Side-chain swaps in an antibody Fv against a bacterial OmpH family outer membrane protein

The target is a bacterial OmpH family outer membrane protein, possibly a single domain of it.

Target sequence: MKTILSLTAAFAFAATGATADTNTFQSIIGDAAKIQRDAQEISMQLKNKQPDFEAVKAKSEALSNDIKELRSDLAAFESTNPNLTGQQKKDWELVKTKAELLLIFSDQKNSLLSDGDVKKNRSMLRAYSDGIAKRAELLQQTAKRLSR

Starting Fv, with its heavy (H:) and light (L:) chains each numbered sequentially: VH: EVQLQESGPSLVKPSQTLSLTCSVTGDSISKNYWSWIRKFPGNKLEYMGYIYDESYIYYHPSLKSRISITRDTSKNQYYLQLNSVTTEDTATYYCASLNKDVWGAGTTVTVSS VL: DIVLTQSPATLSVTPGDSVSLSCRASQSILHALHWYQQKSHESPRLLIKYSPLLVSGIPSRFSGSGSGTDFTLSINSVETEDFGMYFCQQFYDLPYTFGGGTKLEIK

In silico complex, binder last:
């Protein structure tokens, strides 16, 4: 492992780690893309004339796990980047807020899945899923700004 | 049955810190969004923020410089602190869990000399 | 911030009348709107969640409609217990925001 004056040395300099920062942002962007994809698949299933609600429940569990993975990666980023300032700090706060909205919306959708007549609530379940997908898209855009 | 109850002073002087407690019964405060909301004279409601846990806290941007929301899971309580209050902070303060559809009864706080 | 505009500010009716209360959002919030009733000295009471879903235990004379930017709370045959304040609240984006309220009062 190289140190101070090479790419390997950049791994030893967490405070200057442009390569480490880029990889960390790519993990967050990838997490959000997976969340977006899962939410879109749920929405598409709910558009079917006869939705497969067991598939919706299974994908909703996967979506919840994807959001938990995102939260873990956000916590890791924050622990290695404690001193953001200016526009980077503003964008970081936006990323965190959008991630929390993903979890809130996912929890409310899952409550609706478990407590109600899922056929009666189909359009509402779709609305939540579309909202999750849109927020995941916006999170990706904000995280891409941070990576530049 | 989840129940929330606010407690704290009814009168606070300008420039002091407003401190309120929300006591939660019927459920653990772990892994949920616990909110503070206030209603001003004239019926204007303002969402102040939430705590999920110590890593996930949200504050309304207009309050961010002077608000703190914390919790104590061993007491099943969460707290509001609002620093440097003025008469404009006179309101009824509610604790709530919006995703569980439950509100406390509210506590009226007057900020006056 | 997403602004919610409620109209009318005050609605004076006789028991038995049917009424509609309006809430307009400054941008699309899909279905992410709640309706609350608040009587004097009480906490808000959730009537409608996710715009059209009537909360369990709320009388069927209450109904919600709309999506996107225009939302309506309807009360068929107002009863004396229905007088009080009505608020809409969006939970589409943070900070969550509330409308200015509609006071439903006896004529």
């Amino acid at each position: 492992m190289k140190t101070i004056l090479s790419l390997t040395a950049a791994f030893a300099f967490a405070a200057t780690g442009a390569t480490a920062d880029t990889n960390t942002f790519q993990s967050i962007i990838g997490d959000a893309a997976k969340i977006q994809r899962d939410a879109q698949e749920i929405s598409m299933q709910l558009k079917n004339k006869q939705p497969d609600f067991e598939a919706v429940k299974a994908k909703s569990e996967a979506l919840s796990n994807d959001i938990k993975e995102l939260r873990s990666d956000l916590a890791a980023f924050e622990s290695t980047n404690p001193n953001l300032t200016g526009q980077q700090k503003k964008d970081w706060e936006l990323v965190k807020t959008k991630a929390e909205l993903l979890l809130i919306f996912s929890d409310q959708k899952n409550s609706l899945l478990s407590d109600g007549d899922v056929k009666k609530n189909r359009s509402m379940l779709r609305a939540y899923s579309d909202g999750i997908a849109k927020r995941a898209e916006l999170l990706q855009q904000t995280a891409k700004r941070l990576s530049r | 049955e989840v129940q929330l109850q606010e407690s704290g002073p009814s009168l606070v002087k300008p420039s002091q810190t407003l401190s309120l407690t929300c006591s939660v019964t019927g459920d653990s405060i772990s892994k949920n969004y616990w909110s503070w909301i206030r209603k001003f004279p004239g019926n204007k409601l303002e969402y102040m923020g939430y705590i999920y846990d110590e890593s996930y806290i949200y504050y309304h941007p207009s309050l961010k410089s002077r608000i703190s929301i914390t919790r104590d899971t061993s007491k099943n309580q969460y707290y509001l602190q609002l620093n440097s209050v003025t008469t404009e902070d006179t309101a009824t303060y509610y604790c709530a869990s919006l995703n569980k559809d439950v509100w406390g009864a509210g506590t009226t706080v007057t900020v006056s000399s | 911030d997403i602004v919610l505009t409620q109209s009318p500010a005050t609605l004076s009716v006789t028991p038995g009348d049917s009424v509609s209360l309006s809430c307009r959002a400054s941008q699309s919030i899909l279905h992410a709107l709640h309706w609350y009733q608040q009587k004097s000295h009480e906490s808000p009471r959730l009537l409608i969640k996710y715009s059209p879903l009537l909360v369990s235990g709320i009388p069927s004379r209450f109904s919600g409609s709309g999506s996107g930017t225009d939302f309506t709370l309807s009360i068929n045959s107002v009863e004396t217990e229905d007088f009080g304040m009505y608020f809409c609240q969006q939970f589409y984006d943070l900070p969550y925001t509330f409308g200015g309220g509609t006071k439903l009062e006896i004529k």

All structures and binding effects are predictions from computer-modelled interfaces, not measurements.

The first variant swaps L to V at position L:94, in CDR-L3, and its predicted binding is greatly impaired. The leucine rests against target residues T97 and L101 (target residues carry no prefix). Valine may be too short to reach them, but no reliable pose emerges to show this. The starting design remains the baseline.

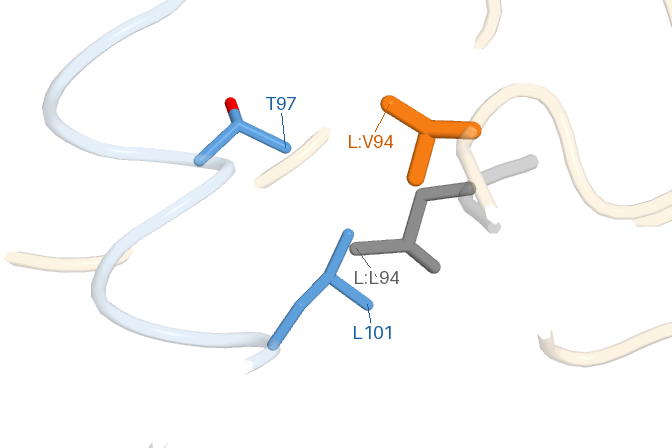
L to V at L:94 beside target T97 and L101, with the old side chain gray, the new one orange and target residues blue. The close-ups each come from a single predicted structure, whose polar contacts are dashed; the text follows the consensus of the predictions, so the two can differ.

With Y to S at position H:56, in CDR-H2, the predicted hold on the target tightens. The tyrosine lies against R71 and E100 and hydrogen-bonds to the R71 backbone, whereas serine hydrogen-bonds to E100. The binder shifts, and H:Y33 gains a hydrogen bond to R71 and contact with D107. A small hydroxyl side chain seems to suit the acidic E100 while letting the loop resettle. This becomes the baseline.

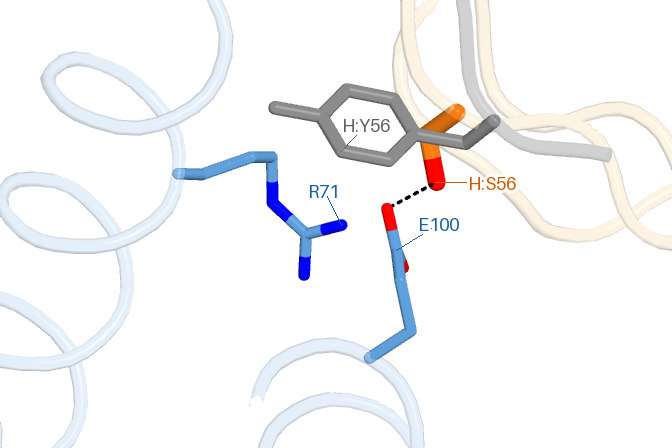
Y to S at H:56, with target R71 and E100.

With Y to R at H:33, Y to D at H:52, F to Y at L:91 and Y to H at L:92, the binder is predicted to grip far less firmly. The original rings touch R71, I104, F105, D107, Q108 and Y128. More polar replacements may disrupt that packing, but without a credible pose no single swap can be blamed. The baseline stands.

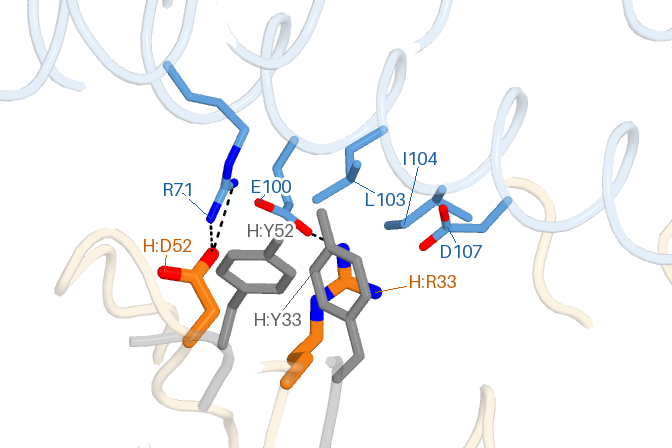
Y to R at H:33 and Y to D at H:52, with target R71, E100, L103, I104 and D107.

Next to the baseline, a variant with Y to F at H:33, Y to N at H:50, S to D at H:55 and F to Y at L:91 is predicted to bind much worse. In the baseline, H:Y33 and H:Y50 both lean on I104, and the H:S55 backbone hydrogen-bonds to K96. Again no dependable pose forms, leaving the cause open, and the set is dropped.

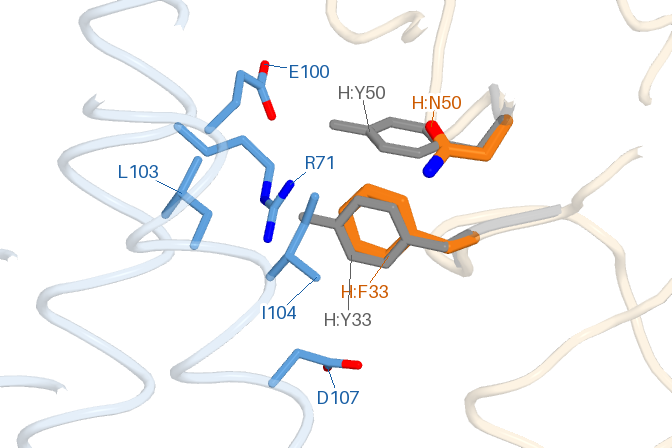
Y to F at H:33 and Y to N at H:50, laid onto the earlier pose, with target R71, E100, L103, I104 and D107.

Y to F at H:33 with A to S at L:32 outperforms the baseline in the prediction. In CDR-H1, phenylalanine gives up the tyrosine's hydrogen bond to R71 but adds L103 to its contacts with I104 and D107, a plausible fit for this largely nonpolar patch. In CDR-L1, serine grazes R135, where alanine has no steady partner. The pose shifts, and L:D93 forms a salt bridge with K98. Both swaps are kept, their contributions unresolved.

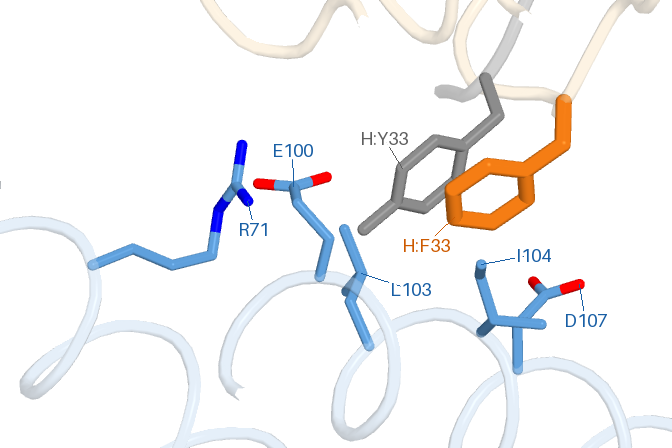
Y to F at H:33, with target R71, E100, L103, I104 and D107.

For F to Y at H:33, S to Y at H:56, S to A at L:32 and Y to F at L:96, predicted binding is impaired. The first three restore starting residues. H:Y33 retains only I104, H:Y56 returns to R71, and the hydrogen bond from H:N99 to D107 disappears. L:F96 packs more closely on L101, but its own effect cannot be separated. The baseline is retained.

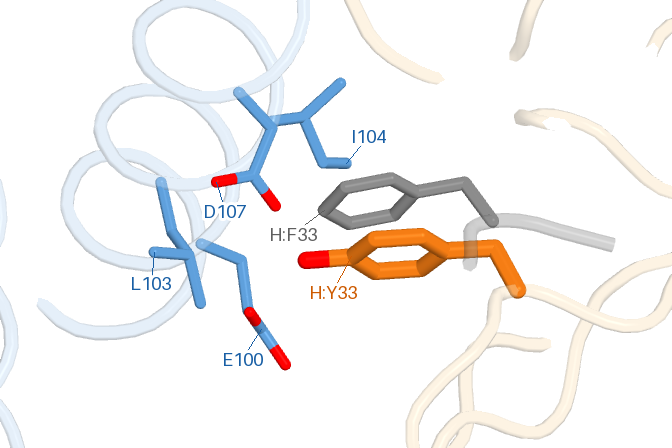
F to Y at H:33, with target E100, L103, I104 and D107.

With F to R at H:33, S to R at L:32, Y to F at L:50 and L to F at L:53, the modelled hold loosens sharply. H:R33 forms a salt bridge with D107 and L:R32 hydrogen-bonds to Q108, but L:50 loses its hydrogen bond to the A127 backbone, and H:Y52 leaves L103 as the pose shifts. The new polar contacts apparently fail to offset the disturbance, and none of the swaps is kept.

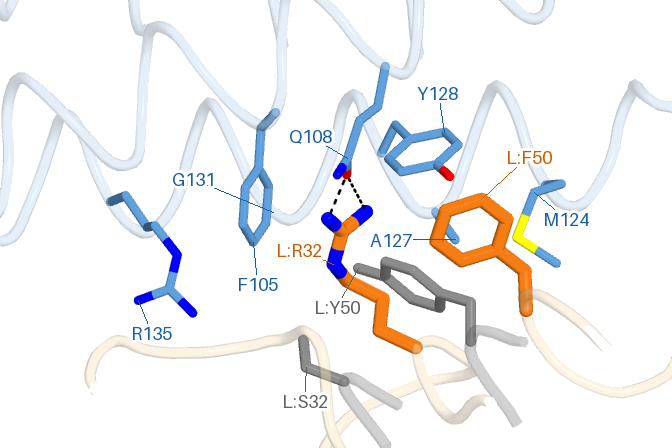
Y to F at L:50 and S to R at L:32, with target F105, Q108, M124, A127, Y128, G131 and R135.

With F to L at H:33, the binder is predicted to hold about as firmly. Leucine loses L103, keeps I104 and D107, and adds a backbone hydrogen bond to D107. H:N99 gains packing while H:S56 loses its bond to E100. An aromatic ring thus appears dispensable here, although phenylalanine stays in the baseline.

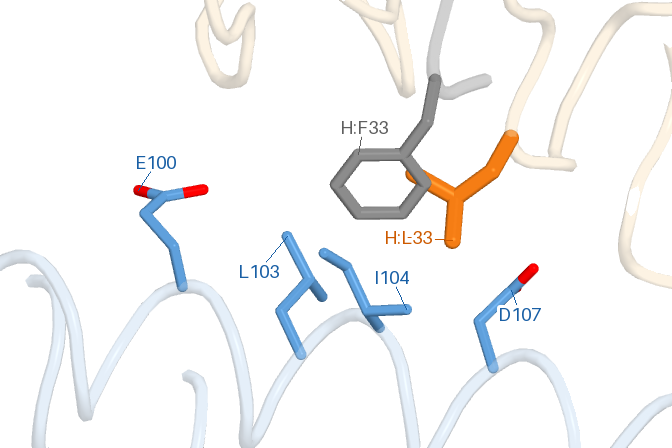
F to L at H:33, with target E100, L103, I104 and D107.

Against the baseline, L to I at L:94 is predicted to bind worse. Isoleucine keeps T97 but loses L101, perhaps because it branches closer to the backbone. The shifted pose gains a salt bridge between H:D53 and R71 but separates L:Y50 from A127 and L:F91 from F105. Leucine stays.

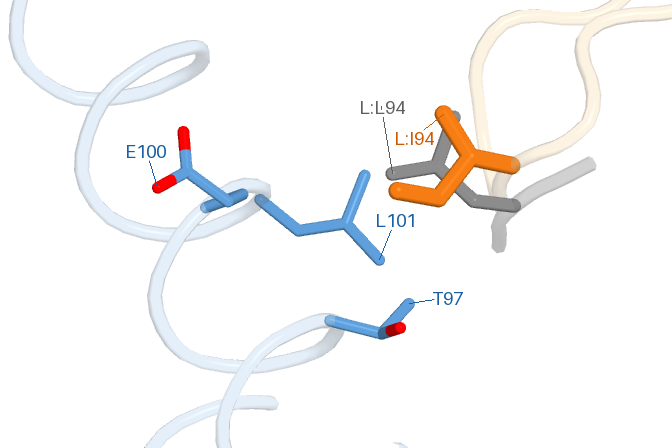
L to I at L:94, with target T97, E100 and L101.

L to N at L:94 underperforms the baseline in the model. The polar asparagine leaves T97 and L101 and only brushes E100 and I104, while the contacts with A127 and F105 are lost as before. Leucine's shape and nonpolar surface seem to suit this pose best, and it is retained.

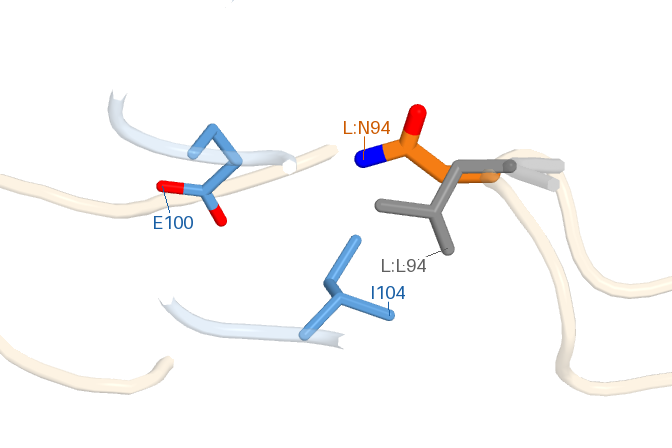
L to N at L:94, with the old binder laid onto the new pose and target E100 and I104 shown.

For K to N at H:31, L to K at L:53, F to N at L:91 and L to I at L:94, predicted binding is improved. In CDR-L2, lysine preserves the leucine's contact with M124, while its charged tip forms a salt bridge with D115 and a hydrogen bond with N121. L:N91 trades packing on F105 for a backbone hydrogen bond to Q108, L:I94 touches L101, and H:31 has no steady contact either way. The pose shifts, pairing H:D53 with R71. All four enter the baseline; since isoleucine alone is unfavorable, the gain probably depends on its companions.

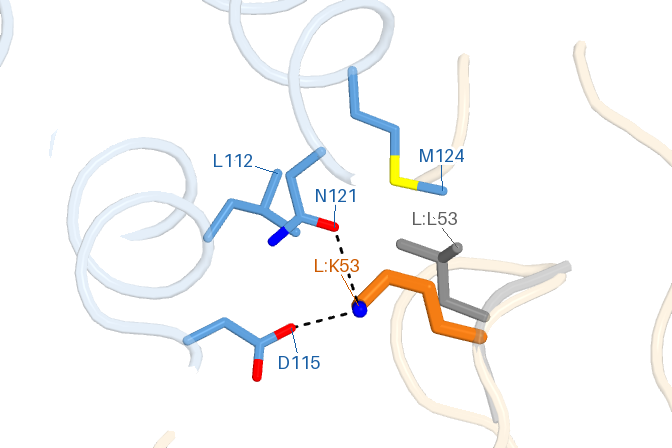
L to K at L:53, with the old binder laid onto the new pose and target L112, D115, N121 and M124 shown.

With S to T at H:30, the predicted hold is essentially unchanged. Neither residue touches the target steadily, so the extra methyl group probably has nothing to act on. Serine remains.

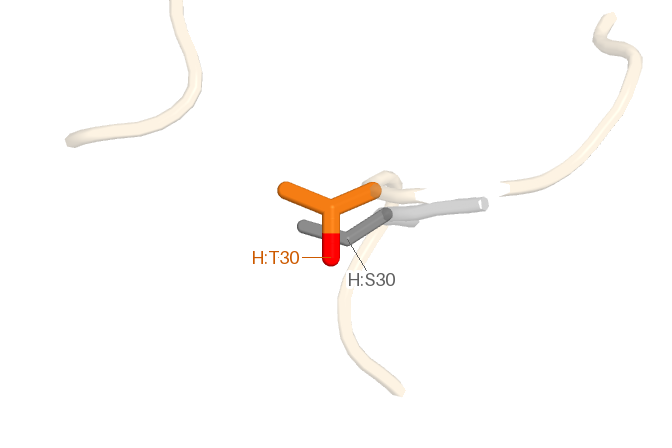
S to T at H:30, with no target residue near enough to draw.

With Y to I at H:58 and Y to F at L:96, the binder is expected to hold more firmly. Isoleucine packs against E100, where the tyrosine has no steady contact, and L:F96 keeps the contact with the nonpolar I104 while shedding a hydroxyl. New hydrogen bonds join the L:H31 backbone to Y128 and L:N91 to Q108. The pair becomes the baseline, with neither swap tested alone.

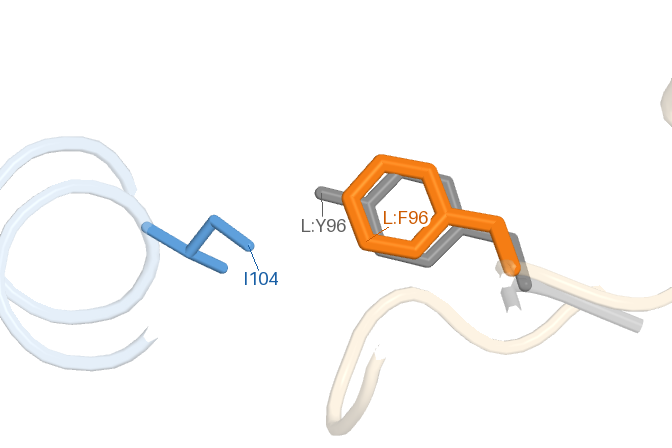
Y to F at L:96, with target I104.

Compared with the baseline, S to I at L:51 is predicted to bind far worse. Both residues merely graze M124, so direct contacts do not explain the loss. The added bulk may disturb CDR-L2, since the pose shifts, L:Y50 leaves L112 and L:L30 leaves F105. The swap is discarded.

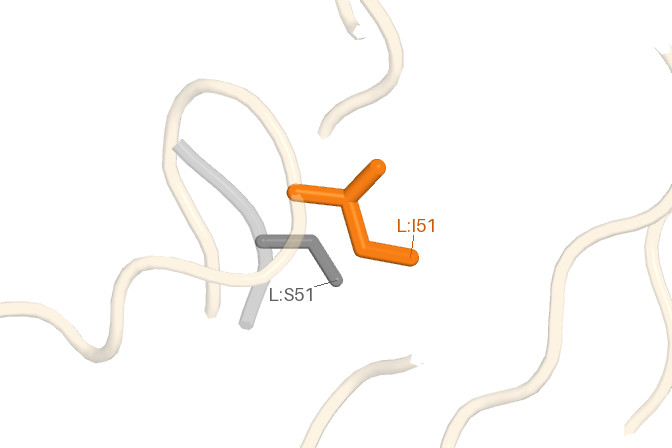
S to I at L:51, with no target residue near enough to draw.

S to V at L:32 falls far below the baseline in predicted binding. By this stage the serine hydrogen-bonds to Q108 and Y128. Valine has no hydroxyl and only skims Y128, and the neighboring L:L30 and L:H31 lose their contacts with that residue. Serine seems to anchor the loop and is kept.

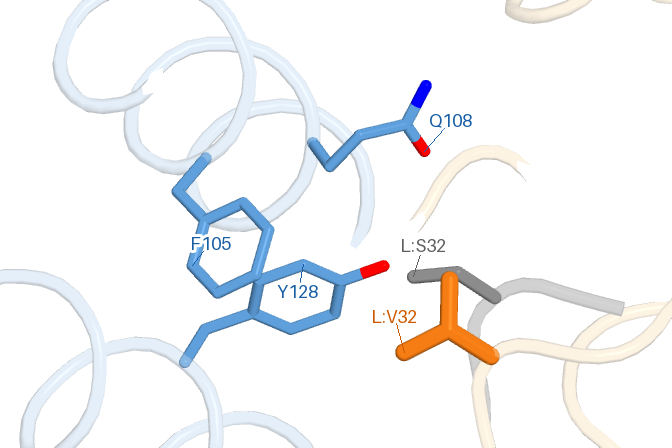
S to V at L:32, with target F105, Q108 and Y128.

For H to M at L:31 with S to F at L:51, predicted binding is severely impaired. Methionine touches A127 in place of the histidine's packing on M124 and backbone hydrogen bond to Y128, while phenylalanine finds no steady partner. L:L30 leaves F105 and Y128, and L:S32 loses Q108. Bulk at L:51 may again contribute, though the two swaps are not separated. The baseline stands.

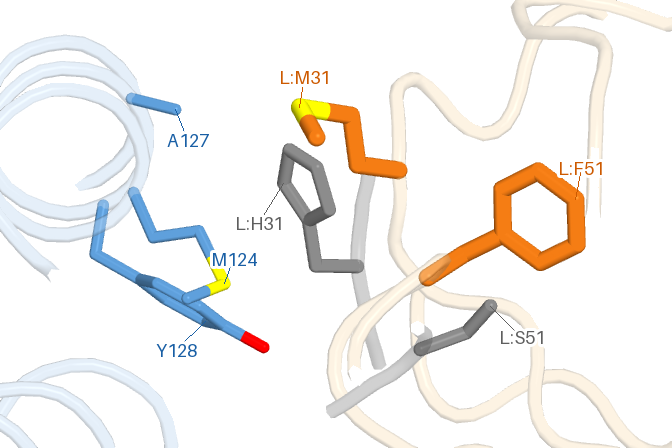
H to M at L:31 and S to F at L:51, with target M124, A127 and Y128.

The best design is therefore the baseline reached with the H:58 and L:96 swaps. It has a confidently modelled interface and is predicted to bind far better than the start.

Final sequence: VH: EVQLQESGPSLVKPSQTLSLTCSVTGDSISNNFWSWIRKFPGNKLEYMGYIYDESSIIYHPSLKSRISITRDTSKNQYYLQLNSVTTEDTATYYCASLNKDVWGAGTTVTVSS VL: DIVLTQSPATLSVTPGDSVSLSCRASQSILHSLHWYQQKSHESPRLLIKYSPKLVSGIPSRFSGSGSGTDFTLSINSVETEDFGMYFCQQNYDIPFTFGGGTKLEIK

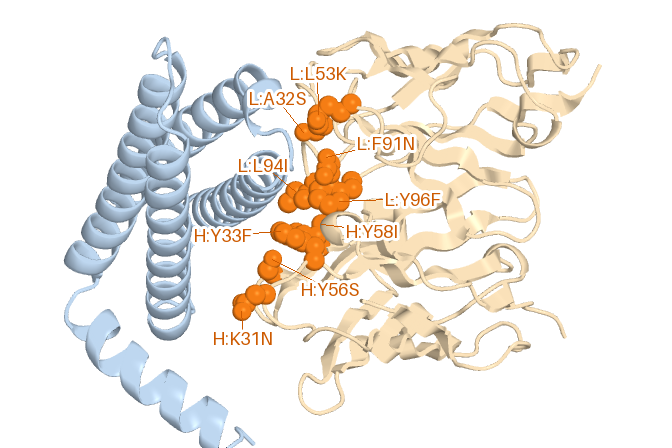
The final complex, with the target pale blue, the binder pale orange and side chains that differ from the start as orange spheres.

On this mostly helical site, the predictions favor nonpolar cover for L103, I104 and F105, bordered by matched polar groups. Phenylalanine or leucine at H:33, H:Y52 and L:F96 cover the first two, while L:L30 and L:Y92 cover F105. Target E100 takes hydrogen bonds from H:S56 and H:Y50, and D107 takes one from H:N99. Small polar residues at L:32 and L:91 engage Q108, with L:S32 also bonding to Y128. Opposite charges meet R71 (H:D53) and D115 (L:K53), although several of these features arise only in combined swaps.

The predictions disfavor tyrosine at H:56, bulk at L:51, valine at L:32, and valine or asparagine at L:94, where isoleucine succeeds only alongside other changes. Both variants with arginine at H:33 also fare poorly, so a new salt bridge is favored only if the surrounding contacts can accommodate it.